Engineer: The target is acyl carrier protein from Bacillota: MLAKLKEIIASIMKIDVSGITEASRLKEDLKADSLDKINMLMALEEAYDIEMDEDEALAFKTVGDVVEYLAKEL

The starting binder is a nanobody, numbered sequentially along its chain: QVQLVESGGGLVQAGDSLTLSCAASGRTDNVKAVGWFRQHPGKEREFVASIRVKNDRTYYADSVKGRFTISRDDVKNMVYLQMNSLKPEDTAVYYCAALELLLTGGTLYSYDYWGQGTQVTVSS

Modelled complex:
Amino acid sequence: MLAKLKEIIASIMKIDVSGITEASRLKEDLKADSLDKINMLMALEEAYDIEMDEDEALAFKTVGDVVEYLAKEL
Amino acid sequence: QVQLVESGGGLVQAGDSLTLSCAASGRTDNVKAVGWFRQHPGKEREFVASIRVKNDRTYYADSVKGRFTISRDDVKNMVYLQMNSLKPEDTAVYYCAALELLLTGGTLYSYDYWGQGTQVTVSS
């Protein structure tokens, strides 16, 4: 799950994801702005064939938050 | 291959309204979102608004919330930006952009398509 999530982050944000952990902060460590988070939401929906709410996605603070959300939905 | 053509730009007075249109053509099956960006003279392009094709959910930059509205017409393959209460600070070239996402062989491919831009000038 984390490995696939890192591929999605790399594709959308064009960054080196090799150092990303579940503790990594989306805003502070990855420098994701609101548009980056919305783009990642859309990519996650495509990759996992799920439906996500923008307000929930914008509230995620760490990569671990995303992993926990996906674990519940999948 | 997605082609985007913006229209509707022009010169207006502060406080006026203006509607921009974006016509999409070509293969749009995998377009997941369409948005508007703008570029002020000498500055980087900045996000204005976007709309998701799947559910028509919208997102706006803080600087335009409450004044601008993005919408789309799926039958006509059109996306609109209604700009109300225009300010001189809104003066920029406005670009329509589309995000295409393809998942093939477990790999996600992301493609951005851009129009040529349309000038909006707001005089005080």

How does it sit?

Analyst: All structures and outcomes here are computed, with no experiment behind them. The binder's Ala33, Arg52 and Leu101 gather around target Met42, and framework Phe37 and Phe47 cover target Leu35. Its Lys32, Arg52 and Arg57 form salt bridges with the target's glutamates.

Engineer: Is the Y59M+L101Y variant predicted to bind more tightly than the starting design?

Analyst: No, less tightly. Tyr59 in CDR2 rests on target Ile38 and Leu58, and Leu101 in CDR3 on target Met42 and Ala43. A tyrosine may crowd the latter site, but the variant cannot be placed reliably enough to tell.

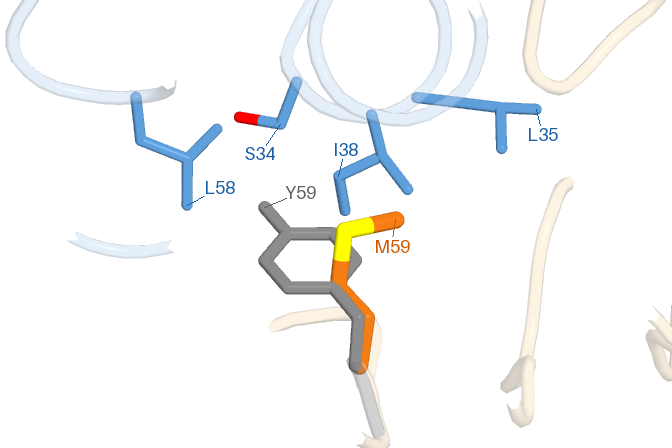
Y59M overlaid on the earlier pose near target Leu35, Ile38 and Leu58, with the old side chain gray, the new orange and target residues blue. These views use one predicted model apiece and draw its polar contacts as dashes; the text follows the consensus of the predictions, so the two can differ.

Engineer: Weaker or stronger: the binder with L99P+S110R?

Analyst: Weaker, by prediction. In CDR3, Leu99 lies against target Asn39, while Ser110 grazes target Ser11 and Ile12. No dependable pose emerges; proline may distort the loop, or arginine may be too large.

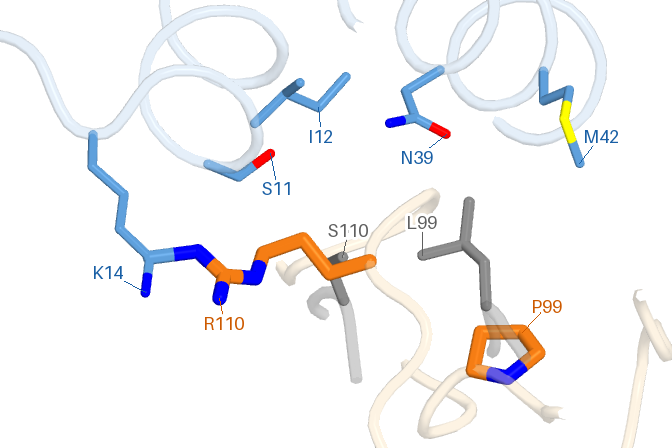
S110R and L99P near target Ser11, Ile12, Asn39 and Met42.

Engineer: Does N30D+L99F+D112Y impair binding?

Analyst: No, predicted binding improves greatly, and this becomes the best design so far. Phe99 keeps leucine's contact with target Asn39 and also reaches Met42. In CDR3, Tyr112 hydrogen-bonds to target Asn39, where aspartate had no lasting partner. Position 30 in CDR1 makes no stable contact either way, and binder Leu108 gives up target Ile8 and Ser11. The rings plausibly cover the target helix better, and losing Asp112 may suit an acidic target, but no change is isolated.

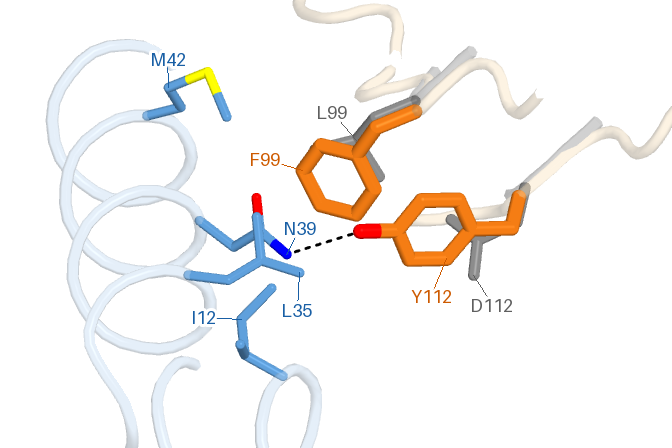
L99F and D112Y near target Leu35, Asn39 and Met42.

Engineer: Rank N55K+Y59N against that new best design: which binds more strongly?

Analyst: The best design so far, by a wide predicted margin. Its CDR2 residues Asn55 and Tyr59 both hydrogen-bond to target Glu54, and the tyrosine also leans on Ile38. The variant's placement is uncertain, though a small, polar Asn59 would probably sacrifice that packing.

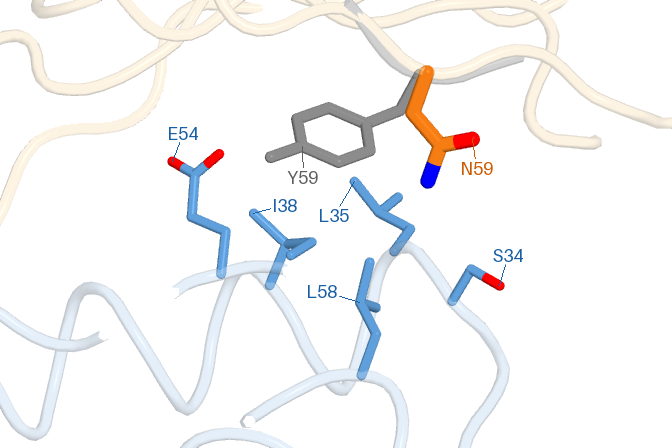
Y59N overlaid on the earlier pose near target Ile38 and Glu54.

Engineer: Is R57V+L108H expected to keep, gain or lose binding?

Analyst: Likely to lose a great deal. Arg57 in CDR2 pairs with target Glu54 and Asp55, and Leu108 in CDR3 now sits against target Ala43 and Glu46. Valine cannot form salt bridges and histidine is more polar than leucine, but without a trustworthy pose either could be responsible.

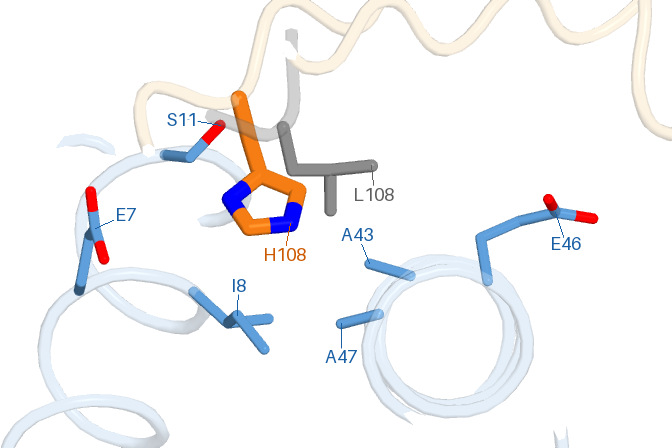
L108H near target Ile8, Ala43 and Glu46.

Engineer: What's the binding outcome of D30S+F99M+S110A?

Analyst: A large predicted reduction, with a shifted pose. Met99 keeps phenylalanine's contact with target Met42 but loses Asn39. Ala110 gains a backbone hydrogen bond to target Ser11, which serine only brushed, and binder position 30 still has no steady partner. A flexible chain may fill position 99 less well than a ring.

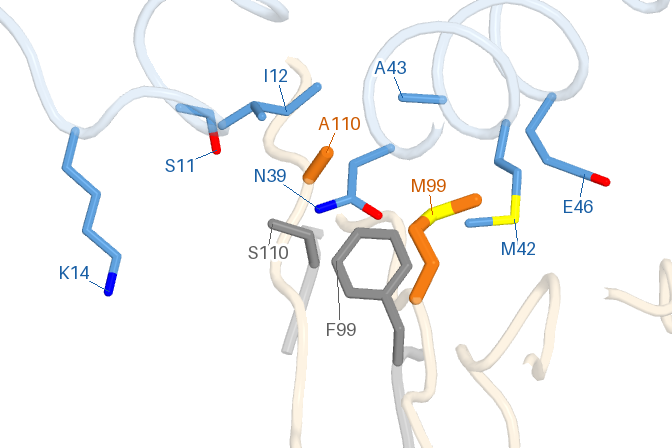
F99M and S110A near target Ser11, Asn39 and Met42.

Engineer: Does N55R+R57Y+F99L bind more tightly than the best design so far?

Analyst: No, about as tightly in the prediction, so it is not carried forward. Arg55 replaces a hydrogen bond to target Glu54 with a salt bridge. Tyr57 loses arginine's salt bridges but still lies against target Glu54 and hydrogen-bonds to Asp55, so relocating the positive charge may compensate. Leu99 loses target Met42, binder Tyr59 trades target Ile38 for Ser34, and binder Lys54 loses its bridge to target Glu45.

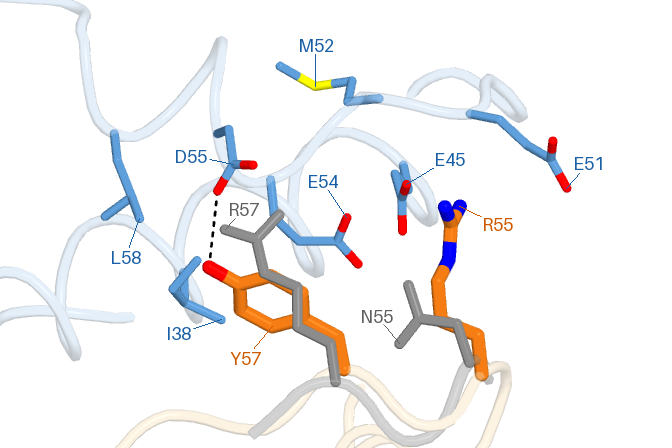
R57Y and N55R near target Glu54 and Asp55.

Engineer: Weaker or stronger with Y59L+S110N?

Analyst: Stronger, as modelled, and both changes are kept. Leu59 settles on target Ser34 and Leu35, whereas tyrosine engaged Ile38 and Glu54. Asn110 turns a glancing contact into a hydrogen bond with target Ser11 and packing against Ile12. Leucine suits a hydrophobic neighbour and asparagine reaches farther than serine, so either could help.

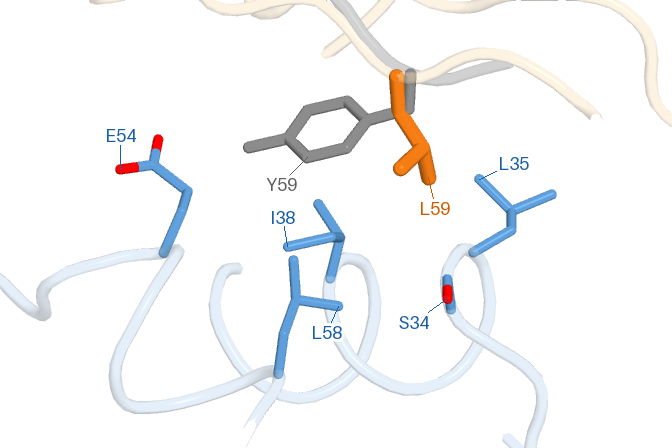
Y59L near target Ser34, Leu35, Ile38 and Glu54.

Engineer: Does L59Y+F99L+L108V impair binding of this updated design?

Analyst: Yes, predicted binding is badly impaired. Tyr59 leaves target Ser34 and Leu35 for Ile38 and Glu54, and Leu99 holds target Met42 but not Asn39. Val108 keeps target Ala43 and exchanges Glu46 for Ile8 and a backbone hydrogen bond to Ser11, while binder Asn110 loses its own bond to that serine. The new contacts apparently do not repay the losses.

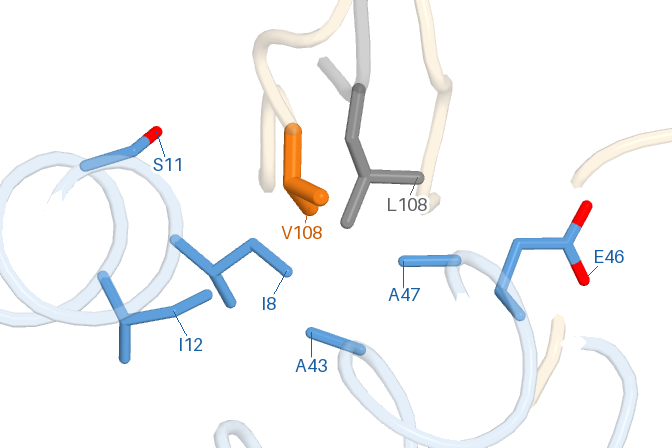
L108V near target Ile8, Ser11, Ala43 and Glu46.

Engineer: Which binds more strongly, R57Y+F99T or the best design so far?

Analyst: The best design so far is predicted to be much stronger, and the variant has no clear pose. It removes Arg57's salt bridge to target Glu54 and Phe99's cover of target Asn39 and Met42. Tyr57 was tolerated earlier alongside Arg55; here nothing replaces the charge, and threonine is probably too short to replace the ring.

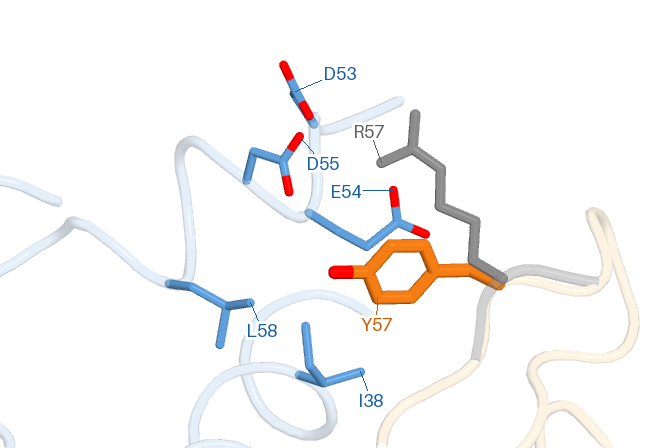
R57Y overlaid on the earlier pose near target Glu54 and Asp55.

Engineer: Should I expect N55D+L103G+Y112R to keep, gain or lose binding?

Analyst: Expect a heavy loss. Binder Asn55 and Tyr112 hydrogen-bond to target Glu54 and Asn39 respectively, while Leu103 in CDR3 only skims target Glu46. The new contacts are unresolved, but aspartate could repel target Glu54, and glycine could loosen the loop.

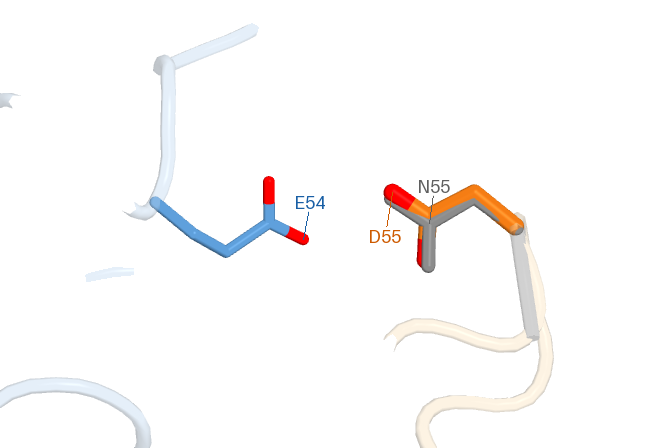
N55D overlaid on the earlier pose beside target Glu54.

Engineer: What comes of R52M+L108F?

Analyst: A steep reduction in predicted binding. Arg52 in CDR2 lies against target Met42 and Glu54 and bridges Glu45 and Glu54, which uncharged methionine cannot do. Phenylalanine may also be too bulky where Leu108 meets target Ala43 and Glu46. No reliable pose supports either explanation.

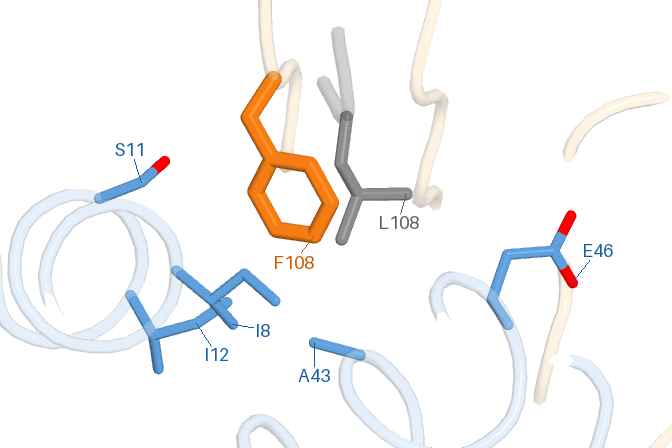
L108F near target Ile8, Ala43 and Glu46.

Engineer: Does the R52M+K54A+L103I variant bind more tightly than the best design so far?

Analyst: No, far less tightly by prediction, and its position is unsettled. Besides Arg52's salt bridges, it removes those from Lys54 in CDR2 to target Glu45 and Glu51. Losing both charges seems a likelier cause than the modest change at the binder's peripheral Leu103.

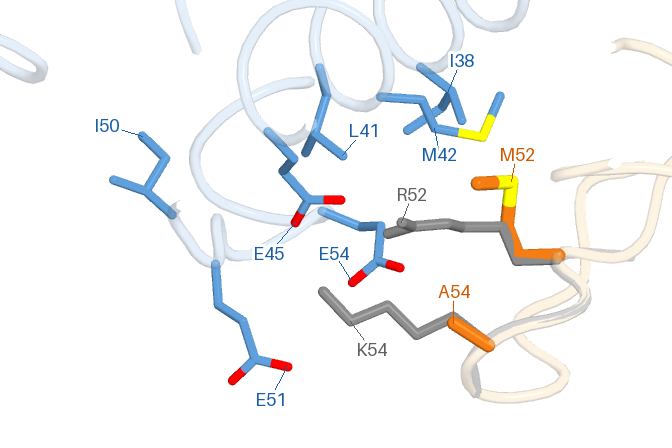
R52M and K54A overlaid on the earlier pose near target Glu45, Glu51 and Glu54.

Engineer: Weaker or stronger: the binder with R52N+L101M+L108Q?

Analyst: Much weaker, as computed, with no convincing pose. Asparagine lacks Arg52's reach and charge. Binder Leu101 and Leu108 both touch target Ala43, and flexible methionine and polar glutamine may fit there less snugly.

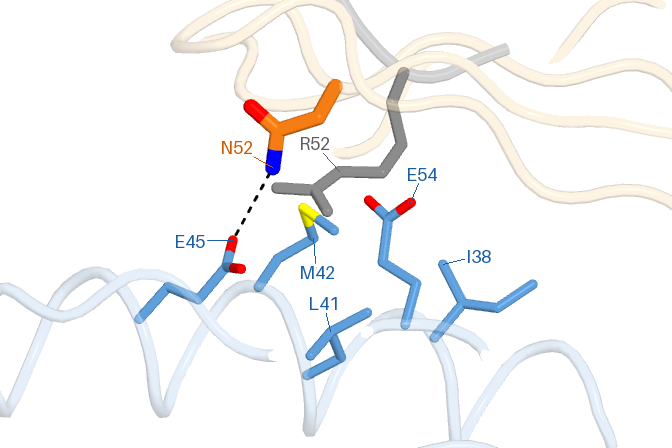
R52N near target Met42, Glu45 and Glu54.

Engineer: Does R52P+K54M+L103P impair binding?

Analyst: Yes, severely, according to the prediction. The binder again loses the charges facing target Glu45, Glu51 and Glu54. Prolines might also reshape CDR2 and CDR3, though the structure is too uncertain to show that.

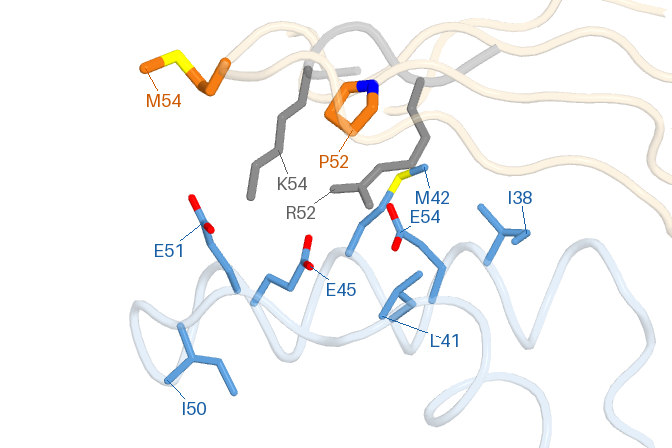
R52P and K54M near target Glu45, Glu51 and Glu54.

Engineer: How does N55Y+F99L rank against the best design so far?

Analyst: Far below it in predicted binding. The changes remove Asn55, which hydrogen-bonds to target Glu54, and the ring over target Asn39 and Met42. Leu99 was tolerated in the round with Arg55 and Tyr57, so its effect may depend on context. With no credible pose, the contacts cannot settle this.

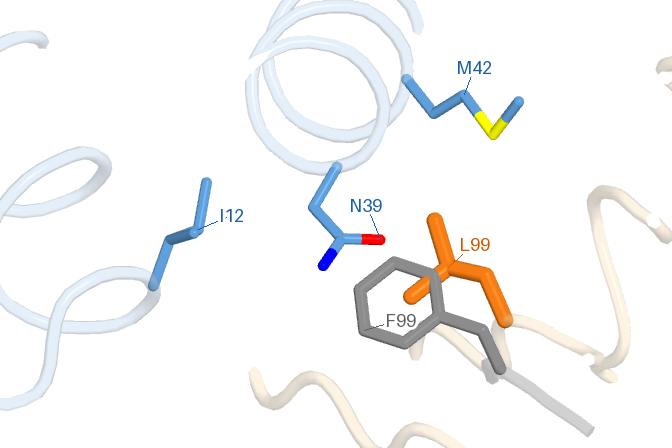
F99L near target Ile12, Asn39 and Met42.

Engineer: Is F99R+L101I+Y112K likely to keep, gain or lose binding?

Analyst: Likely to lose much of it, and its placement is unclear. Binder Phe99 and Tyr112 both meet target Asn39, and Leu101 adjoins target Met42 and Ala43. That patch is uncharged, so positive side chains may suit it poorly even on an acidic protein. Isoleucine's different branching could contribute.

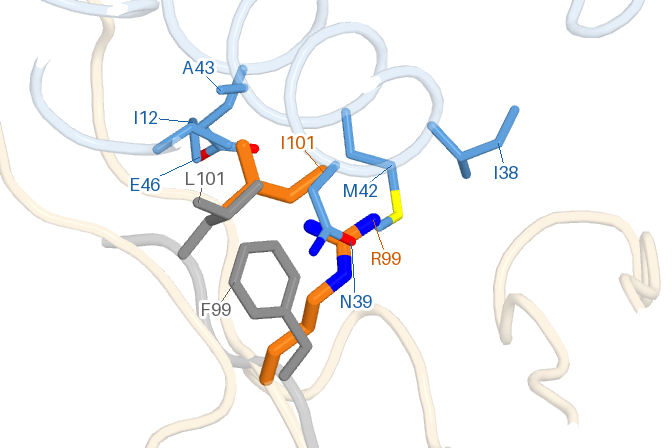
F99R and L101I overlaid on the earlier pose near target Asn39, Met42 and Ala43.

Engineer: What's the binding outcome of R52N+Y112Q?

Analyst: A large predicted reduction, without a dependable pose. Asparagine cannot reproduce Arg52's bridges to target Glu45 and Glu54. Glutamine can hydrogen-bond, but may not meet target Asn39 as Tyr112 does.

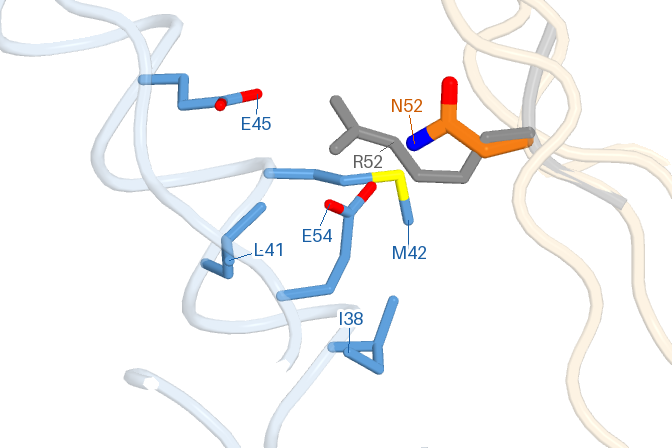
R52N overlaid on the earlier pose near target Met42, Glu45 and Glu54.

Engineer: Which design is best overall?

Analyst: The one carrying N30D+Y59L+L99F+S110N+D112Y. It is predicted to bind far better than the start, with moderate confidence in its interface.

Its sequence is: QVQLVESGGGLVQAGDSLTLSCAASGRTDDVKAVGWFRQHPGKEREFVASIRVKNDRTLYADSVKGRFTISRDDVKNMVYLQMNSLKPEDTAVYYCAAFELLLTGGTLYNYYYWGQGTQVTVSS

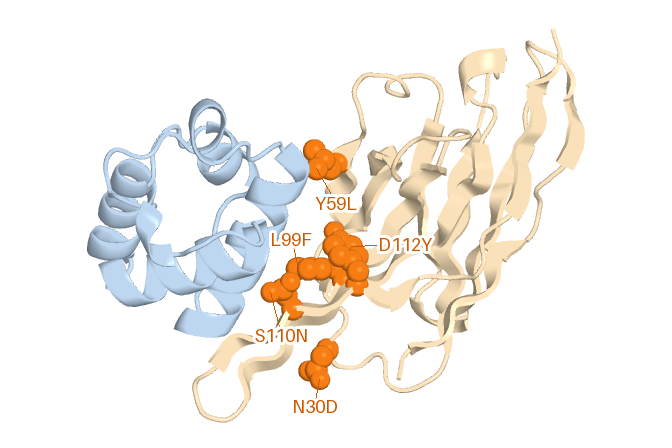
The whole final complex, with the target pale blue, the binder pale orange and side chains that differ from the start as orange spheres.

Engineer: What does this target want from a binder?

Analyst: The predictions favor a hydrophobic centre: binder Ala33, Phe99 and Leu101 around target Met42, Leu108 on target Ala43, and Phe37, Phe47 and Leu59 on target Leu35. Beside it they favor neutral hydrogen-bonding side chains, with Tyr112 facing target Asn39, Asn110 facing target Ser11 and Asn55 facing target Glu54. Positive charge is favored opposite the glutamates, where binder Lys32, Arg52, Lys54 and Arg57 between them meet target Glu45, Glu46, Glu51 and Glu54.

They disfavor stripping positive charge from CDR2, putting charges at binder positions 99 and 112, and adding prolines to the contacting loops. Every variant lacking Arg52 fares far worse, whereas the charge at binder position 57 appears movable to 55. Since every round combines changes, these preferences for individual residues remain inferences.